Shaping a minibinder against LSm8

The site on LSm8, the U6 snRNA-associated Sm-like protein, poses a mixed chemical problem. Its strands present greasy side chains alongside backbone groups that need hydrogen bonds, while the surrounding helices and loops mingle leucines with charged residues. A binder has to displace water from the nonpolar surface without leaving polar groups unpaired.

Target sequence: MSQLMSYVDRRVSVIMNDGRLVVGTLRGLDQMTNIIMQACQERIFSEDDGVEVVNLGLYLIRGDNIAVVGLIDEEADKELDLDALRGEPLTPLTH

Starting minibinder, 94 residues: GLKTVEEIVELFDSDSPEFKELKKKIKENKDNPLKQLQILLQFLKDNPDDPVAKKIREFAGVEDGIYPFSFAILQPDENGKFIIRLESPKSLSQ

Structure prediction before any mutation:
């Protein structure tokens, strides 16, 4: 809880247990680490095409579906050419 | 500073077969940094009592299975390869 609270009002990248990658501005969290994010986009990688961006707007992520929350270096992120990036799609984490 | 998944794993040492397999899988995926991160996360989840996994979780500042790494997201290197750079949250507070 304490480290994640310092990310409020910051732009973050969230990798979820179900394999999704969501970028957005962290606005709040509760004691169960459910988080609410604003200006969210899902970034979808494929081997054949550039990164697909799906705009989600305001988005709630359940704490039990969160694997990683990391701050984005916004200057570096602005320099990315998403149309040129390729990669294997993420898969769900297994248990 | 910011580190790749491979660089983070190299900060630690262990004789465990599971850690050796982790390092092998990360090396096999040098061109897919998000896959490397997923592989590390799976290792940490699968090995809750492994001493090196506990050390990596401590480095990451883990709370309730969440790893609040800081990283510069999705940036090409000089050869156009995609990389993710990771940094411990404790580094940022300094």
């Amino acid at each position: 809880m304490s480290q994640l609270m310092s990310y409020v009002d910051r732009r973050v990248s969230v990798i979820m247990n179900d394999g999704r990658l969501v970028v957005g501005t962290l606005r709040g969290l509760d004691q169960m680490t459910n988080i609410i994010m604003q200006a969210c986009q899902e970034r979808i990688f494929s081997e054949d095409d550039g990164v697909e961006v799906v705009n989600l707007g305001l988005y709630l992520i359940r704490g039990d579906n969160i694997a990683v929350v990391g701050l984005i270096d916004e200057e570096a992120d602005k320099e990315l050419d998403l149309d040129a990036l390729r990669g294997e799609p993420l898969t769900p984490l297994t248990h | 500073g910011l580190k790749t998944v491979e660089e983070i794993v190299e900060l630690f040492d262990s004789d465990s077969p599971e850690f050796k397999e982790l390092k092998k899988k990360i090396k096999e995926n040098k061109d897919n940094p998000l896959k490397q991160l997923q592989i590390l996360l799976q290792f940490l989840k699968d090995n809750p009592d492994d001493p090196v996994a506990k050390k990596i979780r401590e480095f990451a500042g883990v709370e309730d299975g969440i790893y609040p790494f800081s990283f510069a997201i999705l940036q090409p290197d000089e050869n156009g390869k995609f990389i993710i750079r990771l940094e411990s949250p404790k580094s940022l507070s300094q």

Nothing here is measured: the structures are computed, and each effect on binding is a judgment drawn from how a model rates the interface. Each round makes one or two swaps in the best design so far and is compared with it. Residues belong to the binder unless marked as the target's.

1. L74F/P76Q is predicted to be beneficial, and both swaps are kept. In the binder's second strand, L74 lies against target F45 and L80, whereas the larger phenylalanine meets target S13, L21 and L80. Q76 retains proline's contact with target L80, reaches target L85 and hydrogen bonds to the backbone of target D81. Either the broader ring or the new polar bond could account for the gain.

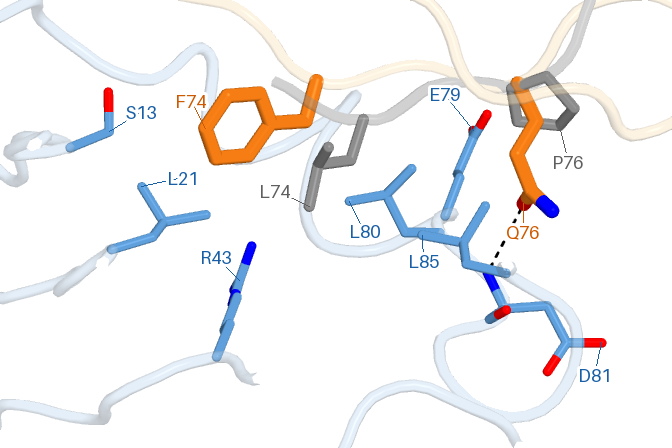
L74F/P76Q near target S13, L21, L80, D81 and L85, with old side chains gray, new ones orange and target residues blue. The close-ups each come from a single predicted structure, whose polar contacts are dashed; the text follows the consensus of the predictions, so the two can differ.

2. E63L/F74L is predicted to be strongly deleterious and is discarded. Loop residue E63 touches target S2 and hydrogen bonds to the backbone of target Q3; leucine cannot make that bond and meets target M1 instead. At 74, the ring's contacts with target S13, L21 and L80 give way to glancing ones. Both losses plausibly contribute.

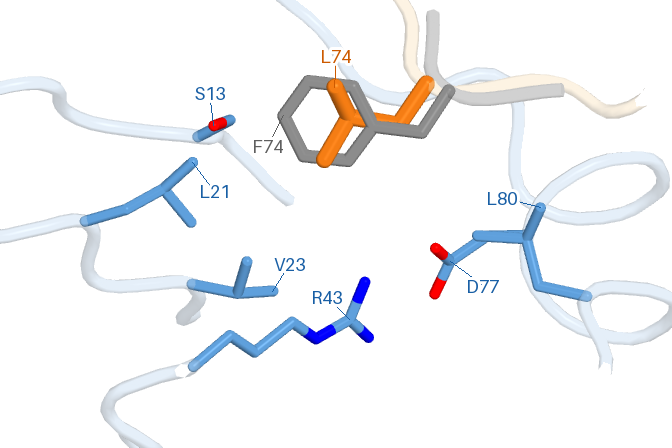
F74L among target S13, L21, V23, R43 and L80.

3. For D46E/P89L, the prediction is strongly deleterious, so neither swap stays. Beforehand, D46 only grazes target H95, and P89, in the fifth helix, rests against target Q3. The variant cannot be placed reliably on the target, leaving no new contacts to explain the result.

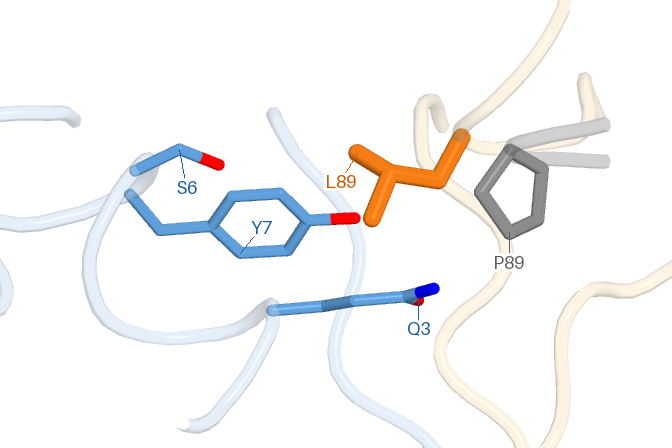
P89L beside target Q3, S6 and Y7.

4. K45R/F69H is computed to be strongly deleterious and is dropped. K45 merely brushes target T94 and H95, but F69 lies against target V68 and makes backbone hydrogen bonds with target Y7 and V69. A more polar histidine may suit that spot poorly, though the variant's binding geometry is too uncertain to show this or separate the swaps.

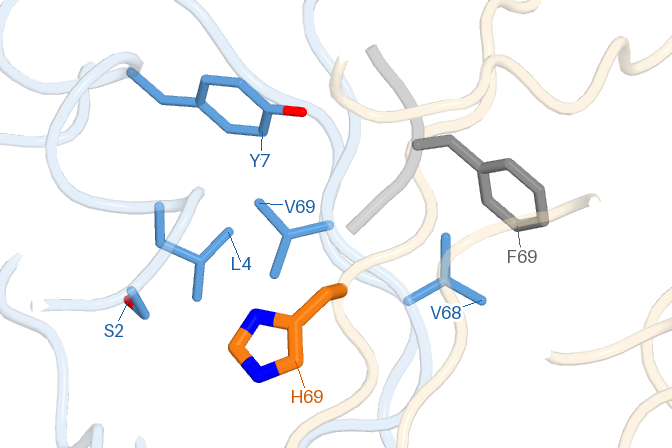
F69H near target Y7, V68 and V69, with the variant laid onto the earlier design's pose.

5. Y67L/P68V is predicted to be beneficial and joins the best design so far. In the first strand, L67 preserves tyrosine's backbone pairing with target A67 and V69 and its contact with target V68. Like proline, the binder's V68 touches target Q3 and L4, but it leans against target Y7 where proline made a backbone hydrogen bond. Nearby, E63 gains a bond to the backbone of target L4, and D64 one to target T33. Valine's preference for strands may help settle this segment, although the swaps are not tested apart.

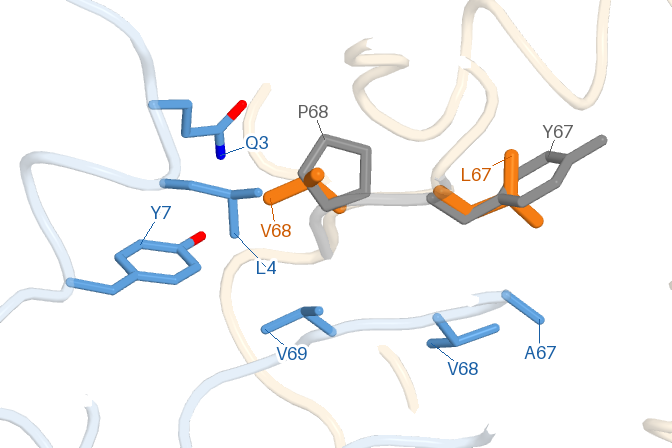
Y67L/P68V with target Q3, L4, Y7, A67, V68 and V69.

6. Q42E/D64S comes out neutral in the prediction and is not adopted. Q42, in the third helix, touches target L93 and hydrogen bonds to target T94, while glutamate only skims target P92 and L93. S64 maintains aspartate's bond to target T33. New contacts, N32 with target E88 and Q38 with target L93, may offset the loss at 42.

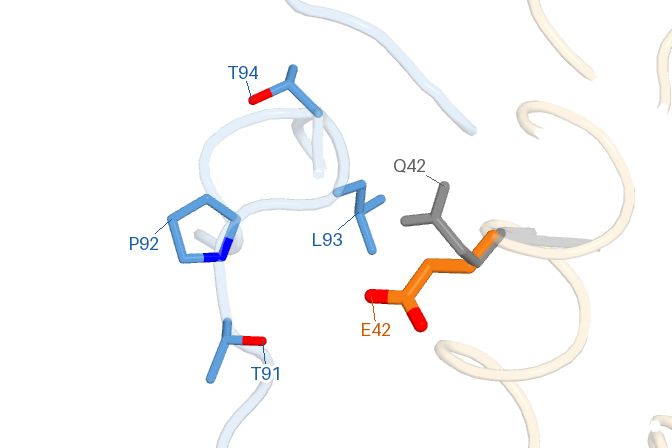
Q42E alongside target T91, P92, L93 and T94.

7. L67F is predicted to be deleterious, so leucine stays. Backbone pairing with target A67 and V69 survives, but both residue 67 and the binder's I66 lose contact with target V68, and E63 no longer nestles against target L4. Together with the earlier replacement of tyrosine, this suggests that an aliphatic side chain fits here better than a ring.

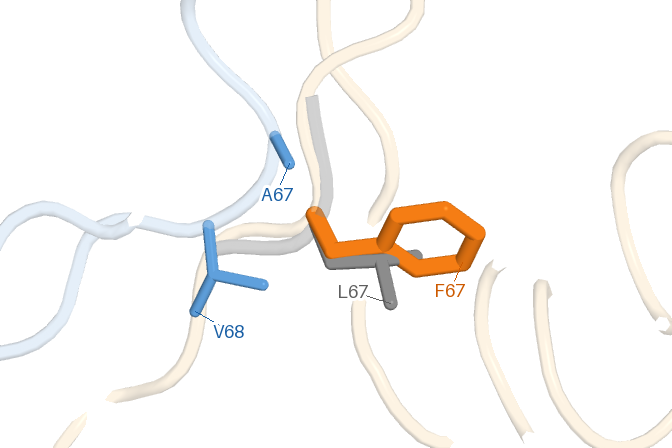
L67F next to target A67 and V68.

8. The predicted effect of K45M/Q75E is neutral, and the pair is left behind. Methionine keeps lysine's contact with target L93 and adds target H95, while residue 75 hardly reaches target L80 in either form. The extra contact at the target's very end apparently counts for little.

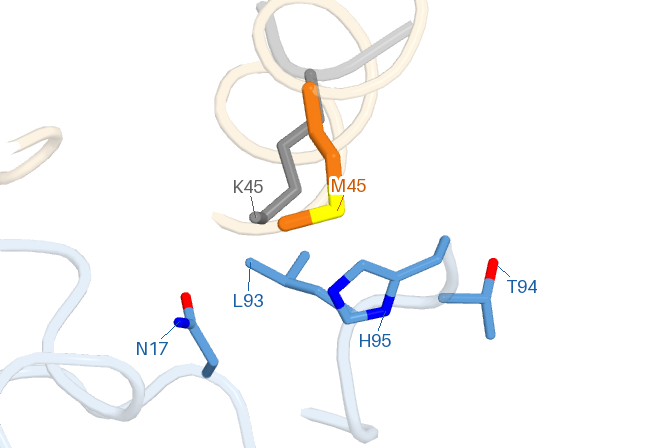
K45M near target N17, L93, T94 and H95.

9. V68I is expected to be neutral, and valine remains. Both branched side chains sit against target Q3, L4 and Y7, so the added carbon finds no new partner. E63 also loses its close fit against target L4, with no evident net cost.

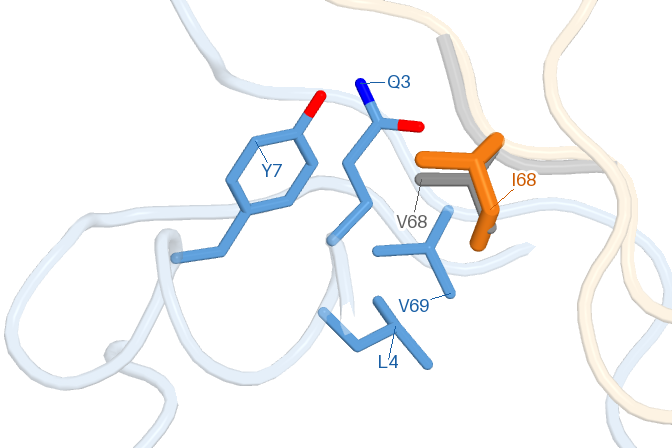
V68I facing target Q3, L4, Y7 and V69.

10. F69Y is predicted to be strongly deleterious and is rejected. Tyrosine keeps the contact with target V68 and the backbone bonds to target Y7 and V69. The losses lie elsewhere: Q38's bond to target T91, S70's backbone pairing with target L71 and F71's contact with target I72. Accommodating the hydroxyl may shift the interface, and a dislike of polar rings here would also fit the histidine variant.

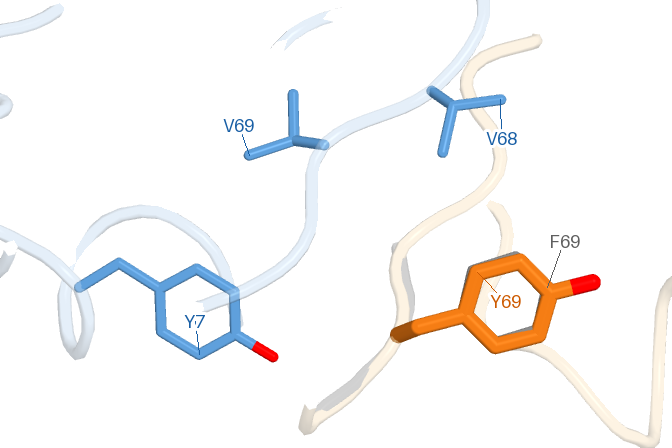
F69Y beside target Y7, V68 and V69.

11. A72V registers as beneficial in the model and is carried forward. Alanine and valine both cover target G70 and make backbone hydrogen bonds with target S13 and L71, so the contacts do not explain the gain. Valine may stabilize the second strand or better fill the space over the glycine.

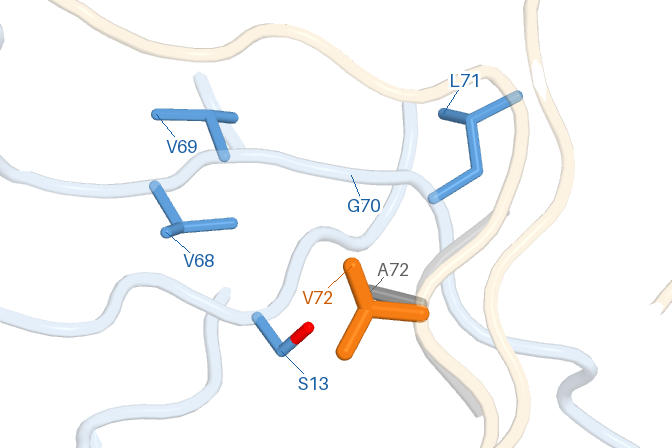
A72V with target S13, G70 and L71.

12. With D64N/S70T, the predicted outcome is neutral, and the best design so far stands. D64 is only marginally in contact with target T33 in this model, whereas asparagine hydrogen bonds to it and to the backbone of target Q31. T70 pairs with target L71 through the backbone, as serine does. The added bonds may do little more than replace bonds to water.

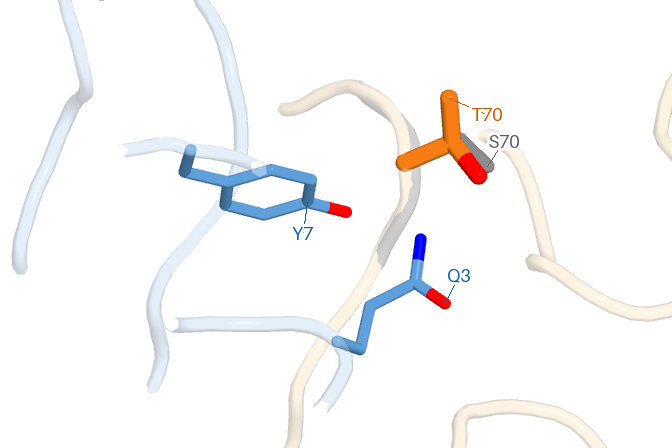
S70T near target Q3 and Y7.

13. Q42K/I66R is predicted to be strongly deleterious and is set aside. Lysine loses Q42's bond to the backbone of target T94 and scarcely reaches target L93. Arginine still meets target T33 and I66, but trades contact with target V68 for a hydrogen bond to the backbone of target G63. V72's bond to target S13 also disappears. Since losing Q42 was tolerated in round 6, a charge in the largely nonpolar setting of 66 is a reasonable suspect, though lysine may hurt too.

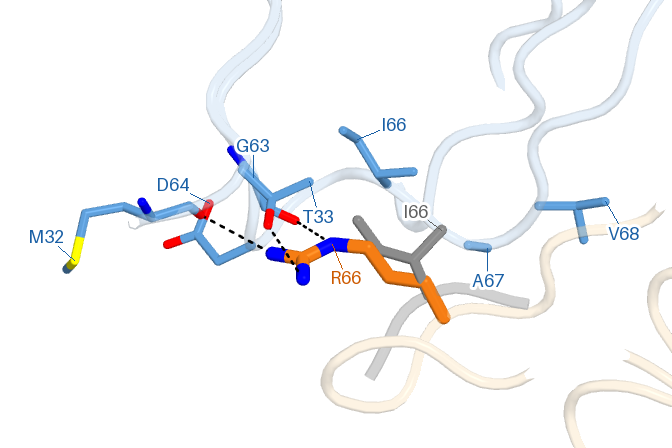
I66R among target T33, G63, I66 and V68.

14. E28K/I84L is predicted to be beneficial, and both swaps are retained. Neither position, in the second helix and third strand respectively, has a lasting contact with the target before or after. L34 newly touches target L21, which could reflect a small adjustment within the binder, but direct contacts offer no explanation.

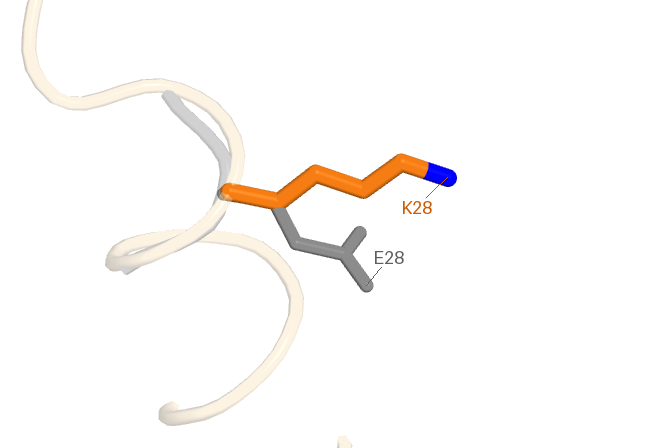
E28K, with no target residue close enough to be drawn.

15. The model rates L34I/E63V as strongly deleterious, and it goes no further. Isoleucine keeps L34's contacts with target L21, F45 and L90. Valine, however, touches only target S2, giving up E63's hydrogen bonds to that serine and to the backbone of target Q3 and L4. Q38 also lets go of target T91. Glutamate is well suited to the free backbone NH groups at the start of a helix, so its loss probably matters here and in round 2, although neither round isolates it.

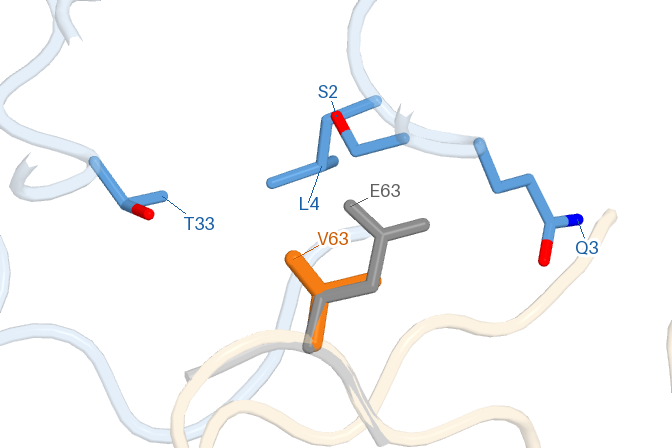
E63V beside target S2, Q3, L4 and T33.

16. D46L/F74R is predicted to be strongly deleterious and is not kept. Residue 46 stays at the fringe, near target T94. F74 nestles among target L21, V23, R43 and L80, whereas arginine leaves that patch and only brushes target D73 and A76. Q38 again loses target T91. A greasy patch that already holds a positive charge is probably a poor home for arginine.

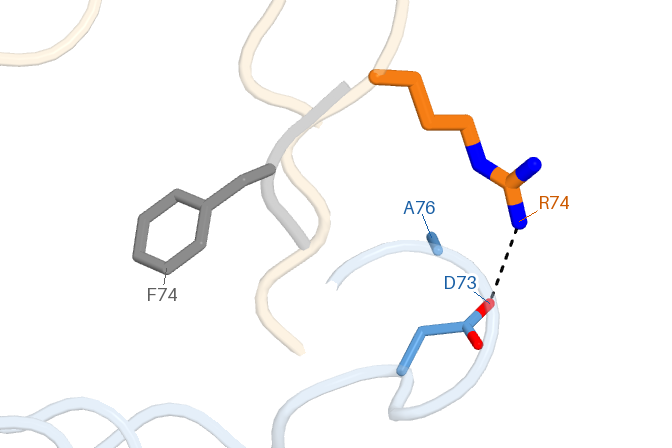
F74R near target D73 and A76, with the old binder laid onto the new pose.

17. S70E is predicted to be neutral, so serine stays. Glutamate preserves the backbone pairing with target L71 and adds a hydrogen bond to target Q3. With threonine also tolerated, the backbone seems to matter more here than the side chain.

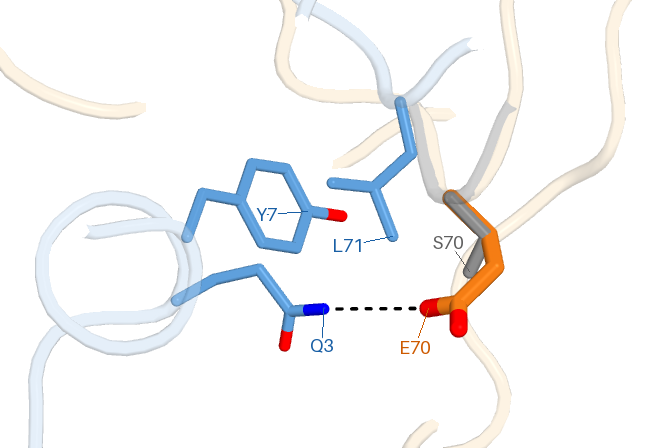
S70E with target Q3, Y7 and L71.

The overall best design emerges from round 14 and carries E28K/Y67L/P68V/A72V/L74F/P76Q/I84L. It is predicted to be a large improvement on the start, and its interface is modelled with confidence.

Final sequence: GLKTVEEIVELFDSDSPEFKELKKKIKKNKDNPLKQLQILLQFLKDNPDDPVAKKIREFAGVEDGILVFSFVIFQQDENGKFILRLESPKSLSQ

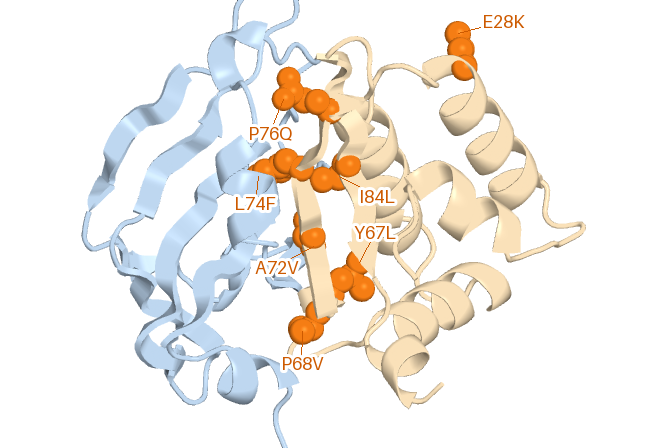
The whole final complex, with the target pale blue, the binder pale orange and side chains that differ from the start as orange spheres.

The predictions favor a binder whose residues 67 to 72 pair, backbone to backbone, with target A67, V69 and L71. Along this stretch they prefer leucine at 67, valine or isoleucine at 68, phenylalanine at 69 and valine at 72, flanked by isoleucine at 66 and by phenylalanine at 74 for the patch around target L21 and L80. Polar side chains secure the ends, with E63 at the start of the target's first helix and Q76 at the backbone of target D81. The third helix adds nonpolar cover through L34, L37 and L41, and hydrogen bonding to target T91 through Q38.

Extra hydrogen bonds from 64 or 70 bring no predicted gain. The clearest things to avoid are phenylalanine at 67 and a ring hydroxyl at 69. On the less direct evidence of paired swaps, the predictions also disfavor a nonpolar residue at 63 and arginine at 66 or 74.